Interviewer: The target is an asymmetrical bis(5'-nucleosyl)-tetraphosphatase from Cyanophyceae, and the binder is a 65-residue miniprotein.

Target sequence: MLTDAAYGVIPILPLPPAQGSHLYLLIQHQKGHWAFPKGHKDEGESDLAAAQRELREETGLTDYQLLTLPGQPGPLTLQEAYTFIDPEGNAVAKTVTYYVALLPPQFPPPELQVQPEEVAAYRWCSYPEALEQISFEESRQLLRRCQAHLEQLWKLEKT

Starting binder: MTDEEILAKAEEFLQNAYYAMEDDDGDAEIFGVSQEVIKEMLRALADGDRERLIELMKENVPELL

Co-folded model of the target and the binder:
């Protein structure tokens, strides 16, 4: 079985109390589907460096803090995994490891300078909107896990 | 095959096709389908255009149905 690994970031915008809880950033790839920003490592990059570089390149975001959980030695990561068959018939074990970024609270949400060759559109989504917008089920399950962590940390009402 | 079964096949096919062509700027067909058609299918999926996605599946990958 071949392996392939990518790294990304779930960007979260906390909102002022009068405006709601928080929004997720989703991007539409030029290929047409909606997902969180991600990409492959460059030679010599760490997992985190790759995730942050891809976020910066695709969305321009650089001002944020990485979410950590109490008692954990480093930033929270969430991983999705699937097996696919490449055009040559090889089974490939694909993983994507996501860090979670908390942006400075703001309303309205910031305007982004997306990379137009890779990103067709972007959207700031509430949790229910993000569940509807994400194109693939594996990424929806990842989002559910992310939201569960936020609900526990922030004592949000469960969905 | 029902519409729901076709749509489930579409998501599975498109997830596989997307990963097979991820970061690839080539013009090669993926599983016998042009990358332009795969992009059209992905946009139909993203837009929730179920009828268009079913039509594209029937036209381009009838062997999966």
């Amino acid at each position: 079985m071949l392996t392939d690994a990518a790294y990304g970031v779930i960007p979260i915008l906390p909102l002022p109390p009068a405006q709601g809880s928080h929004l997720y950033l989703l991007i539409q790839h030029q290929k047409g589907h909606w997902a969180f920003p991600k990409g492959h490592k460059d030679e010599g990059e760490s997992d985190l460096a790759a995730a942050q570089r891809e976020l910066r390149e695709e969305t321009g975001l650089t001002d944020y803090q990485l979410l950590t959980l109490p008692g954990q030695p480093g930033p929270l990561t969430l991983q999705e995994a699937y097996t696919f068959i490449d055009p040559e018939g090889n089974a490939v074990a694909k993983t994507v490891t996501y860090y979670v970024a908390l942006l400075p609270p703001q309303f309205p949400p910031p305007e982004l300078q997306v990379q137009p060759e890779e990103v067709a559109a972007y959207r700031w989504c509430s949790y229910p909107e993000a569940l509807e917008q994400i194109s693939f089920e594996e990424s929806r399950q990842l989002l559910r896990r992310c939201q569960a962590h936020l609900e526990q940390l922030w004592k949000l009402e469960k969905t | 095959m029902t519409d729901e079964e076709i749509l489930a096949k579409a998501e599975e096919f498109l997830q596989n096709a997307y990963y097979a062509m991820e970061d690839d700027d080539g013009d090669a067909e993926i599983f016998g389908v042009s990358q332009e058609v795969i992009k059209e299918m992905l946009r139909a999926l993203a837009d929730g255009d179920r009828e268009r996605l079913i039509e594209l599946m029937k036209e381009n990958v009838p062997e999966l149905l």

Where do they meet?

Designer: The target offers an aromatic patch of Y82, F84 and F136, with K38 and K94 nearby, and a strand-and-loop stretch from Q28 to W34. The binder approaches with its first two helices and the loop between them. All structures and outcomes here are a model's predictions, plausible perhaps, but not measurements.

Interviewer: The first round is Q15H, in the binder's first helix. What happens?

Designer: It ranks far lower than the start. Glutamine lies against target Y82 and F136, whereas the histidine variant has no reliable placement, so its contacts cannot explain the drop.

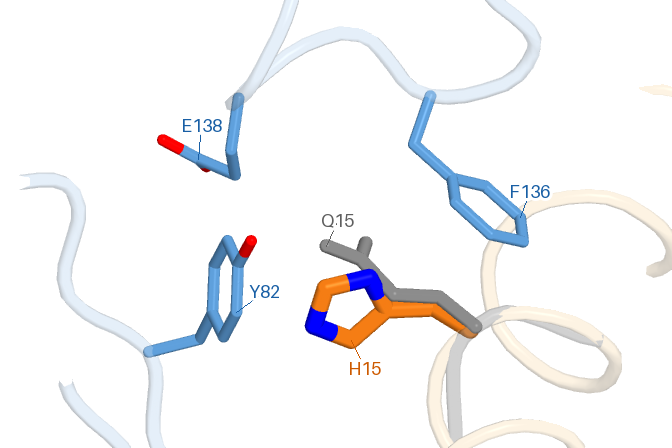
Q15H overlaid on the earlier pose, with the old side chain gray, the new one orange, and target Y82, F136 and E138 blue. The close-ups each come from a single predicted structure, whose polar contacts are dashed; the text goes by what most predictions agree on, which may be fewer bonds.

Interviewer: And Q15F at the same position?

Designer: Predicted binding is greatly reduced. Phenylalanine might seem suited to glutamine's aromatic neighbors, but the model cannot settle on a complex. Q15 stays.

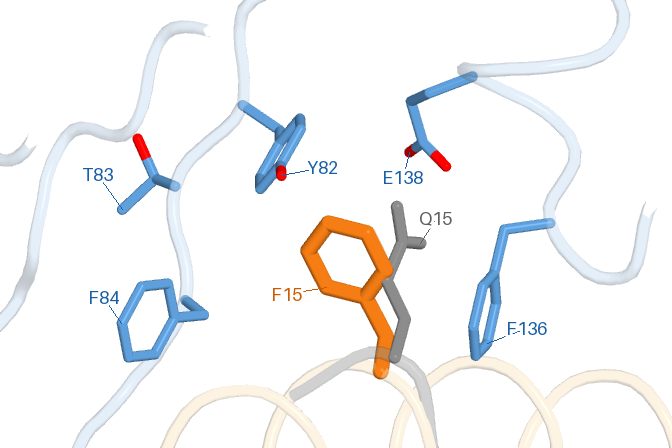
Q15F with target Y82, F84, F136 and E138.

Interviewer: What about Y18W, further along that helix?

Designer: It ranks far below the start. Tyrosine rests against target K31, H33 and F136 and hydrogen-bonds to K38. Tryptophan leaves the pose uncertain, perhaps because it is bulkier and lacks the hydroxyl.

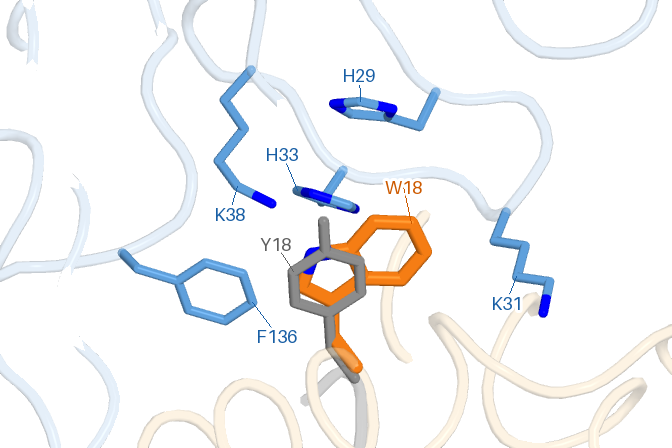
Y18W with target K31, H33, K38 and F136.

Interviewer: How does K39W fare, in the second helix?

Designer: By the model, it is much less likely to bind. The original lysine lies alongside target K31, and with the large ring in its place, no dependable arrangement emerges.

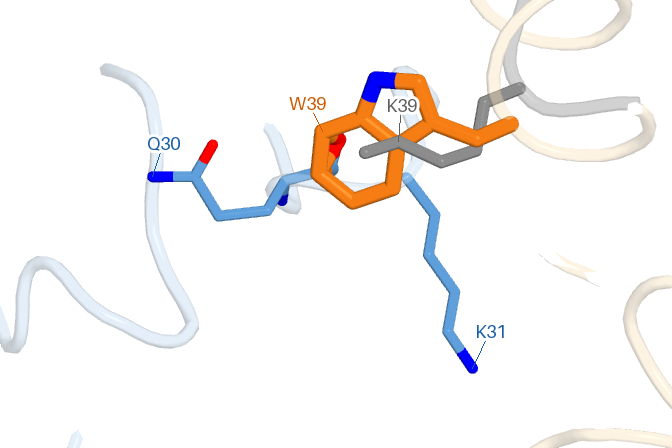
K39W beside target Q30 and K31.

Interviewer: And L14K, in the first helix?

Designer: That also ranks far lower, so the start remains the best design so far. Leucine only grazes target F136, and the variant cannot be placed reliably. A charge here may disturb the binder's own packing.

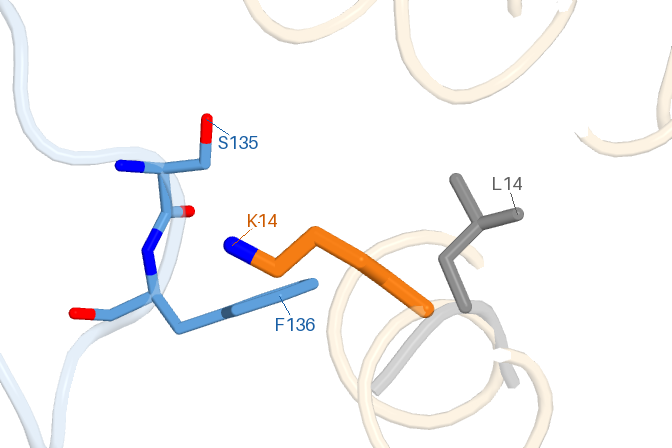
L14K overlaid on the earlier pose, near target S135 and F136.

Interviewer: What does Y19I do, in the same helix?

Designer: Predicted binding is reduced. Tyrosine reaches target Y82, F84 and K94, while isoleucine gives no trustworthy pose. Hydrophobicity alone seems insufficient here.

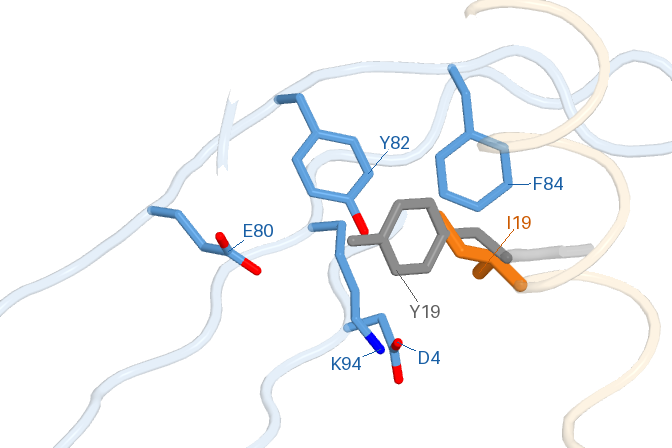
Y19I with target D4, Y82, F84 and K94.

Interviewer: Next is M21Q, in the connecting loop.

Designer: Predicted binding is essentially unchanged, and methionine stays. Both residues touch target K31, and glutamine adds a hydrogen bond to it through the backbone. Binder N16 gains a bond to target Y82, but N16 and R43 lose their bonds to the target backbone, so the changes may cancel.

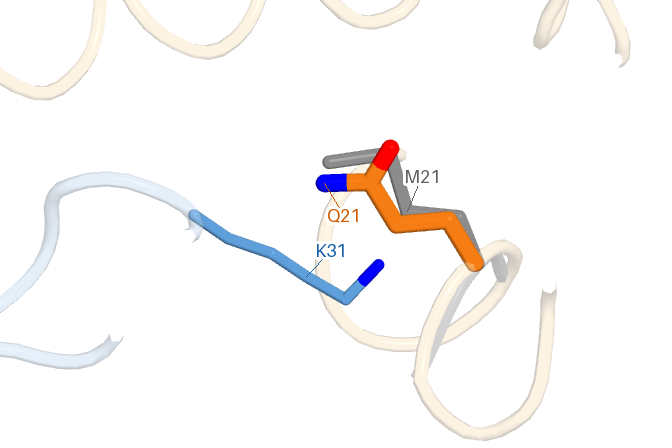
M21Q beside target K31.

Interviewer: Back at position 19, what about Y19E?

Designer: It ranks higher and becomes the best design so far. Glutamate keeps contact with target Y82 and F84, adds a hydrogen bond to Y82, and forms a salt bridge with K94. Binder L14 also settles against target F136. The polar pairing, which isoleucine cannot offer, probably outweighs the nearby negative charge of target D4.

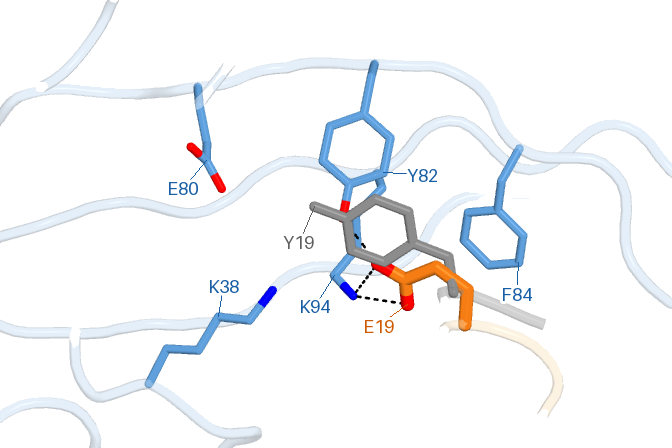
Y19E with target K38, Y82, F84 and K94.

Interviewer: With E19 carried forward, how does A46G fare in the second helix?

Designer: Predicted binding is improved, and the substitution is kept. Alanine only brushes the target around G32 and W34. With glycine, the binder's backbone hydrogen-bonds to target W34 and Q133, and binder D47 bonds to target Q28. Removing the methyl group plausibly allows a closer approach, although binder F31 and K39 give up some contacts.

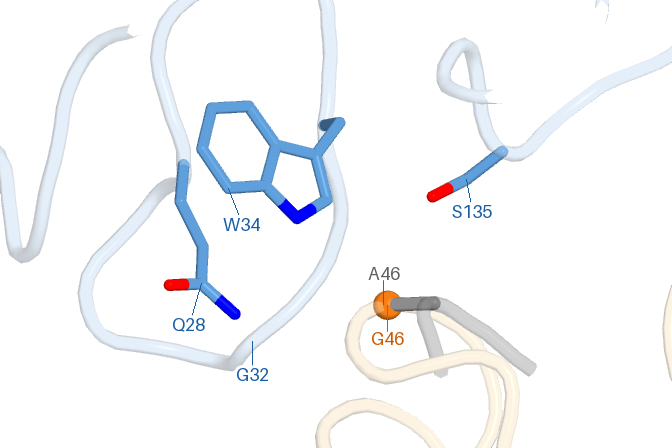
A46G with target Q28, G32, W34 and S135.

Interviewer: And G48K, in the loop after that helix?

Designer: It ranks far below the best design so far. Glycine has no lasting target contact, yet the lysine variant's placement is unreliable. The loop may need a backbone shape that glycine adopts more easily.

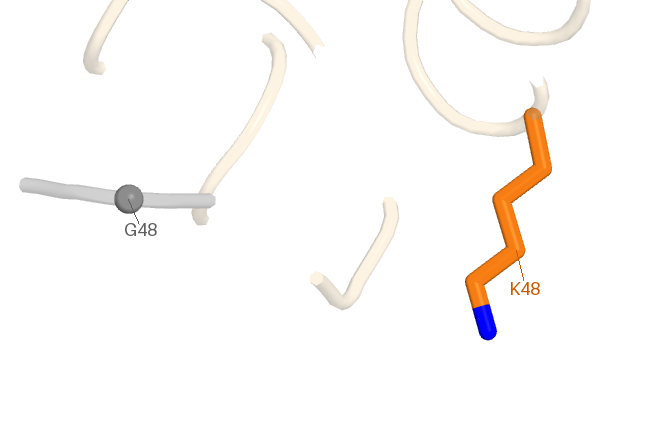
G48K overlaid on the earlier pose, with no target residue close enough to draw.

Interviewer: What comes of L42M, in the second helix?

Designer: The model makes it less likely to bind. Leucine touches target K31 and H33, and methionine adds G32 and F136. The wider contact does not explain the decline, though ordering a more flexible side chain may carry a cost.

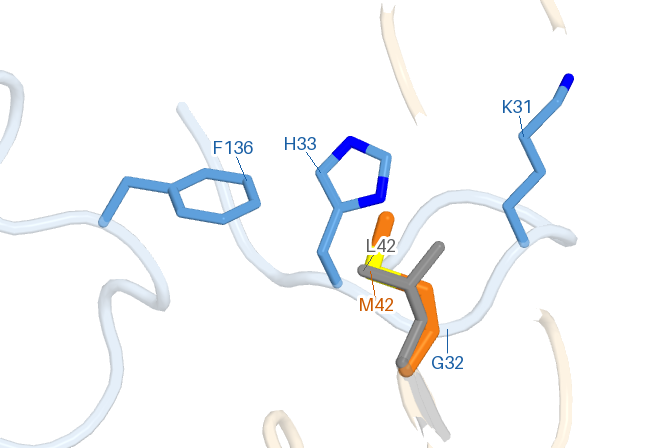
L42M with target K31, G32, H33 and F136.

Interviewer: The next round returns to position 46 with G46N.

Designer: Predicted binding is sharply reduced, so glycine stays. Asparagine leans on target W34 and hydrogen-bonds to S135 and the G32 backbone, but glycine's backbone bonds disappear, as does the bond from binder R43 to target Q28. As with alanine, a side chain seems to obstruct the helix's approach.

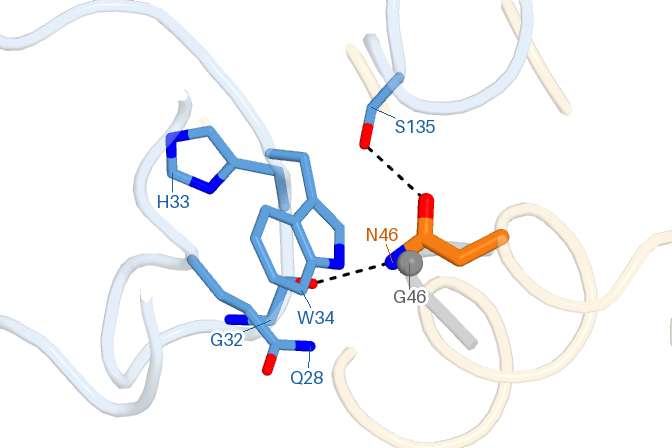
G46N with target Q28, G32, W34 and S135.

Interviewer: What about I30F, in the binder's connecting loop?

Designer: It ranks about level and is not kept. A faint contact with target P87 gives way to a faint one with I85. Binder F31, R43 and G46 lose some contacts without evident cost.

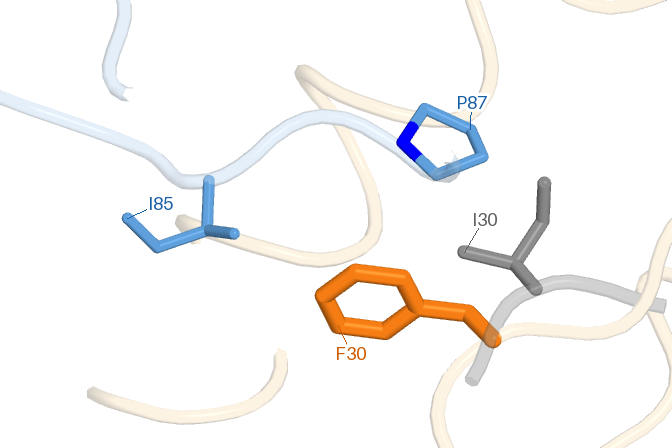
I30F near target I85 and P87.

Interviewer: Now Q15H comes up on the design carrying Y19E/A46G. How does it compare?

Designer: It ranks higher and becomes the best design so far. In this background, glutamine already touches target Y82 and F136 and hydrogen-bonds to E138. Histidine preserves all that and also rests against E138. The same substitution ranks far lower on the starting design, so the intervening changes may position the helix to accommodate the ring. These rounds do not separate which one matters.

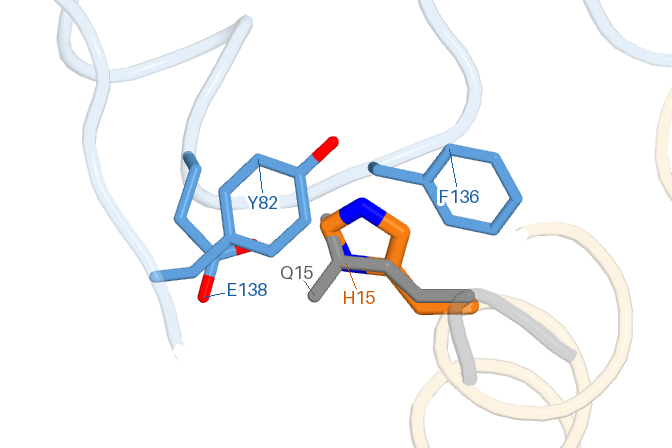
Q15H with target Y82, F136 and E138.

Interviewer: With H15 in place, what does I38A do in the binder's second helix?

Designer: Predicted binding is about the same. Neither residue makes sustained contact with the target, and isoleucine is retained.

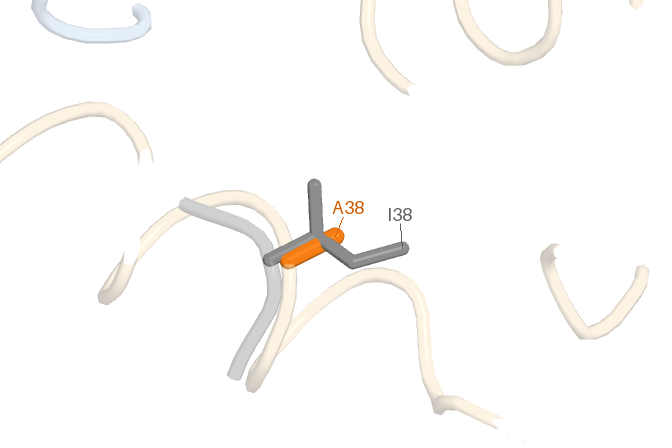
I38A, with no target residue near enough to show.

Interviewer: And the charge reversal R43E, in that helix?

Designer: It ranks lower. Arginine lies against target G32 and hydrogen-bonds to Q28 and the Q30 backbone, while glutamate merely skims Q28 and G32. Binder G46 and D47 also lose their bonds to target W34 and Q28, respectively. Despite added contacts from binder Y18 and L42, arginine's reach and hydrogen-bond donors seem hard to replace.

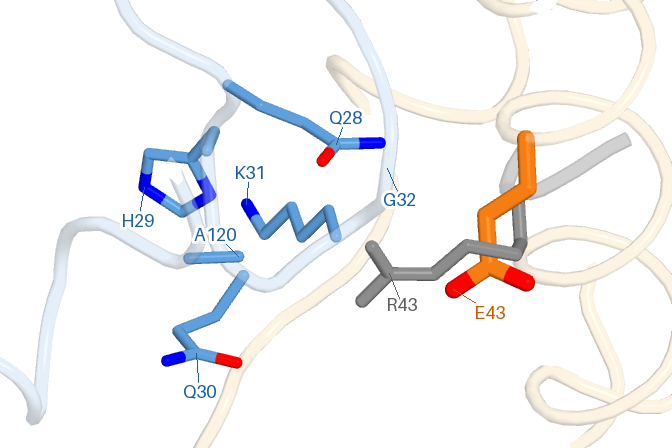
R43E with target Q28, Q30, K31 and G32.

Interviewer: How does L42M fare with H15 present?

Designer: Predicted binding is again reduced. Here methionine trades leucine's contact with target K31 for H33 and F136. Leucine is preferred in both backgrounds, possibly for its compact, branched shape.

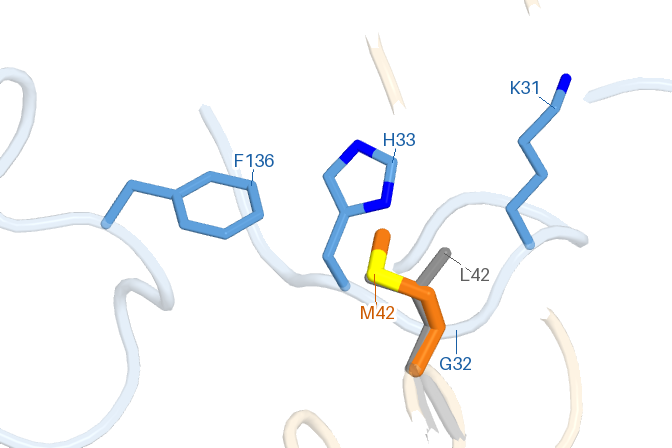
L42M beside target K31, G32, H33 and F136.

Interviewer: What about Y18R, in the first helix?

Designer: It is less likely to bind, by the model. Tyrosine touches target K31 and H33 and hydrogen-bonds to K38. Arginine instead reaches target F136 and bonds to Y82, with a backbone bond to K31, while binder H15 loses its packing against target E138. A positive charge may sit poorly near those lysines, and, like tryptophan, arginine lacks tyrosine's hydroxyl.

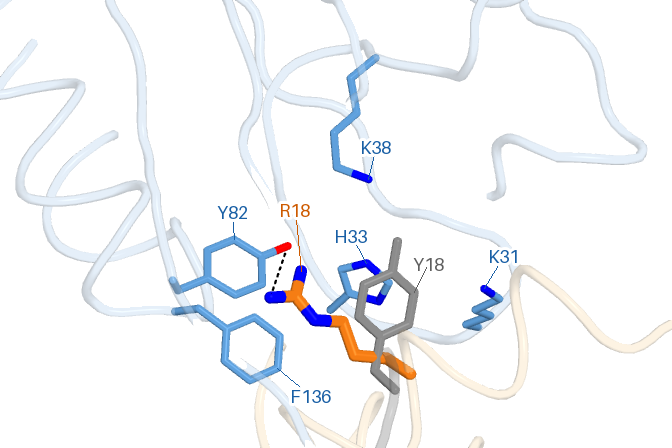
Y18R with target K31, H33, K38, Y82 and F136.

Interviewer: And F31M, in the binder's connecting loop?

Designer: The ranking hardly moves, and phenylalanine stays. Its contact with target I85 disappears and methionine makes no steady replacement, suggesting that this contact contributes little.

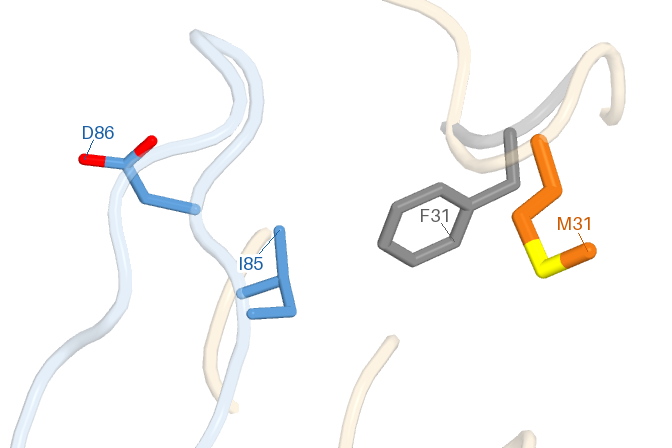
F31M near target I85 and D86.

Interviewer: Which design is best overall?

Designer: The one carrying Q15H/Y19E/A46G. It ranks far higher than the start, and its interface is predicted with confidence.

Final binder: MTDEEILAKAEEFLHNAYEAMEDDDGDAEIFGVSQEVIKEMLRALGDGDRERLIELMKENVPELL

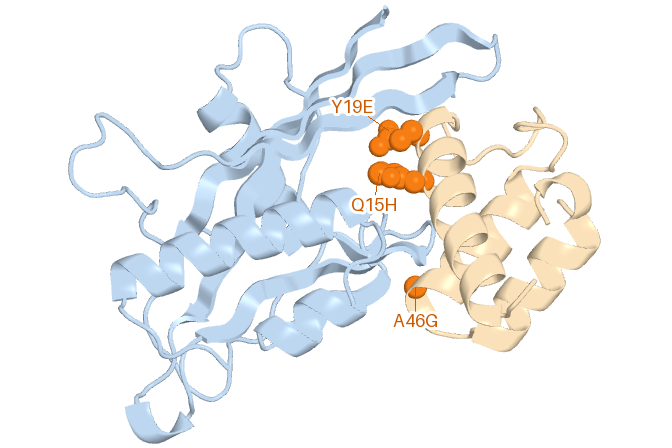
The final complex, with the target pale blue, the binder pale orange, and the Q15H/Y19E/A46G substitutions as orange spheres.

Interviewer: So what does this target want from a binder?

Designer: On the binder's first helix, the predictions favor side chains that combine close packing with polar partners. E19 lies against target Y82 and F84 while pairing with K94, and Y18 offers a ring to target K31 and H33 and a hydroxyl to K38. H15 fits against target Y82, F136 and E138, but is favored only in the background containing E19 and G46. Binder E11 forms a salt bridge with target R140, and binder N16 bonds to the target's I85 backbone, though neither is varied here.

On the second helix, they favor leucine at 42, a long hydrogen-bond donor in R43, and glycine at 46, whose backbone meets target W34 and Q133. Binder positions 21, 30, 31 and 38 tolerate the substitutions tried, without gain.

The predictions argue against tryptophan or arginine at 18, isoleucine at 19, methionine at 42, glutamate at 43, added bulk at 46 and lysine at 48. On the starting design, they also disfavor lysine at 14, phenylalanine at 15 and tryptophan at 39. Extra contacts alone do not ensure better predicted binding, and a substitution's effect can reverse once other parts of the interface change.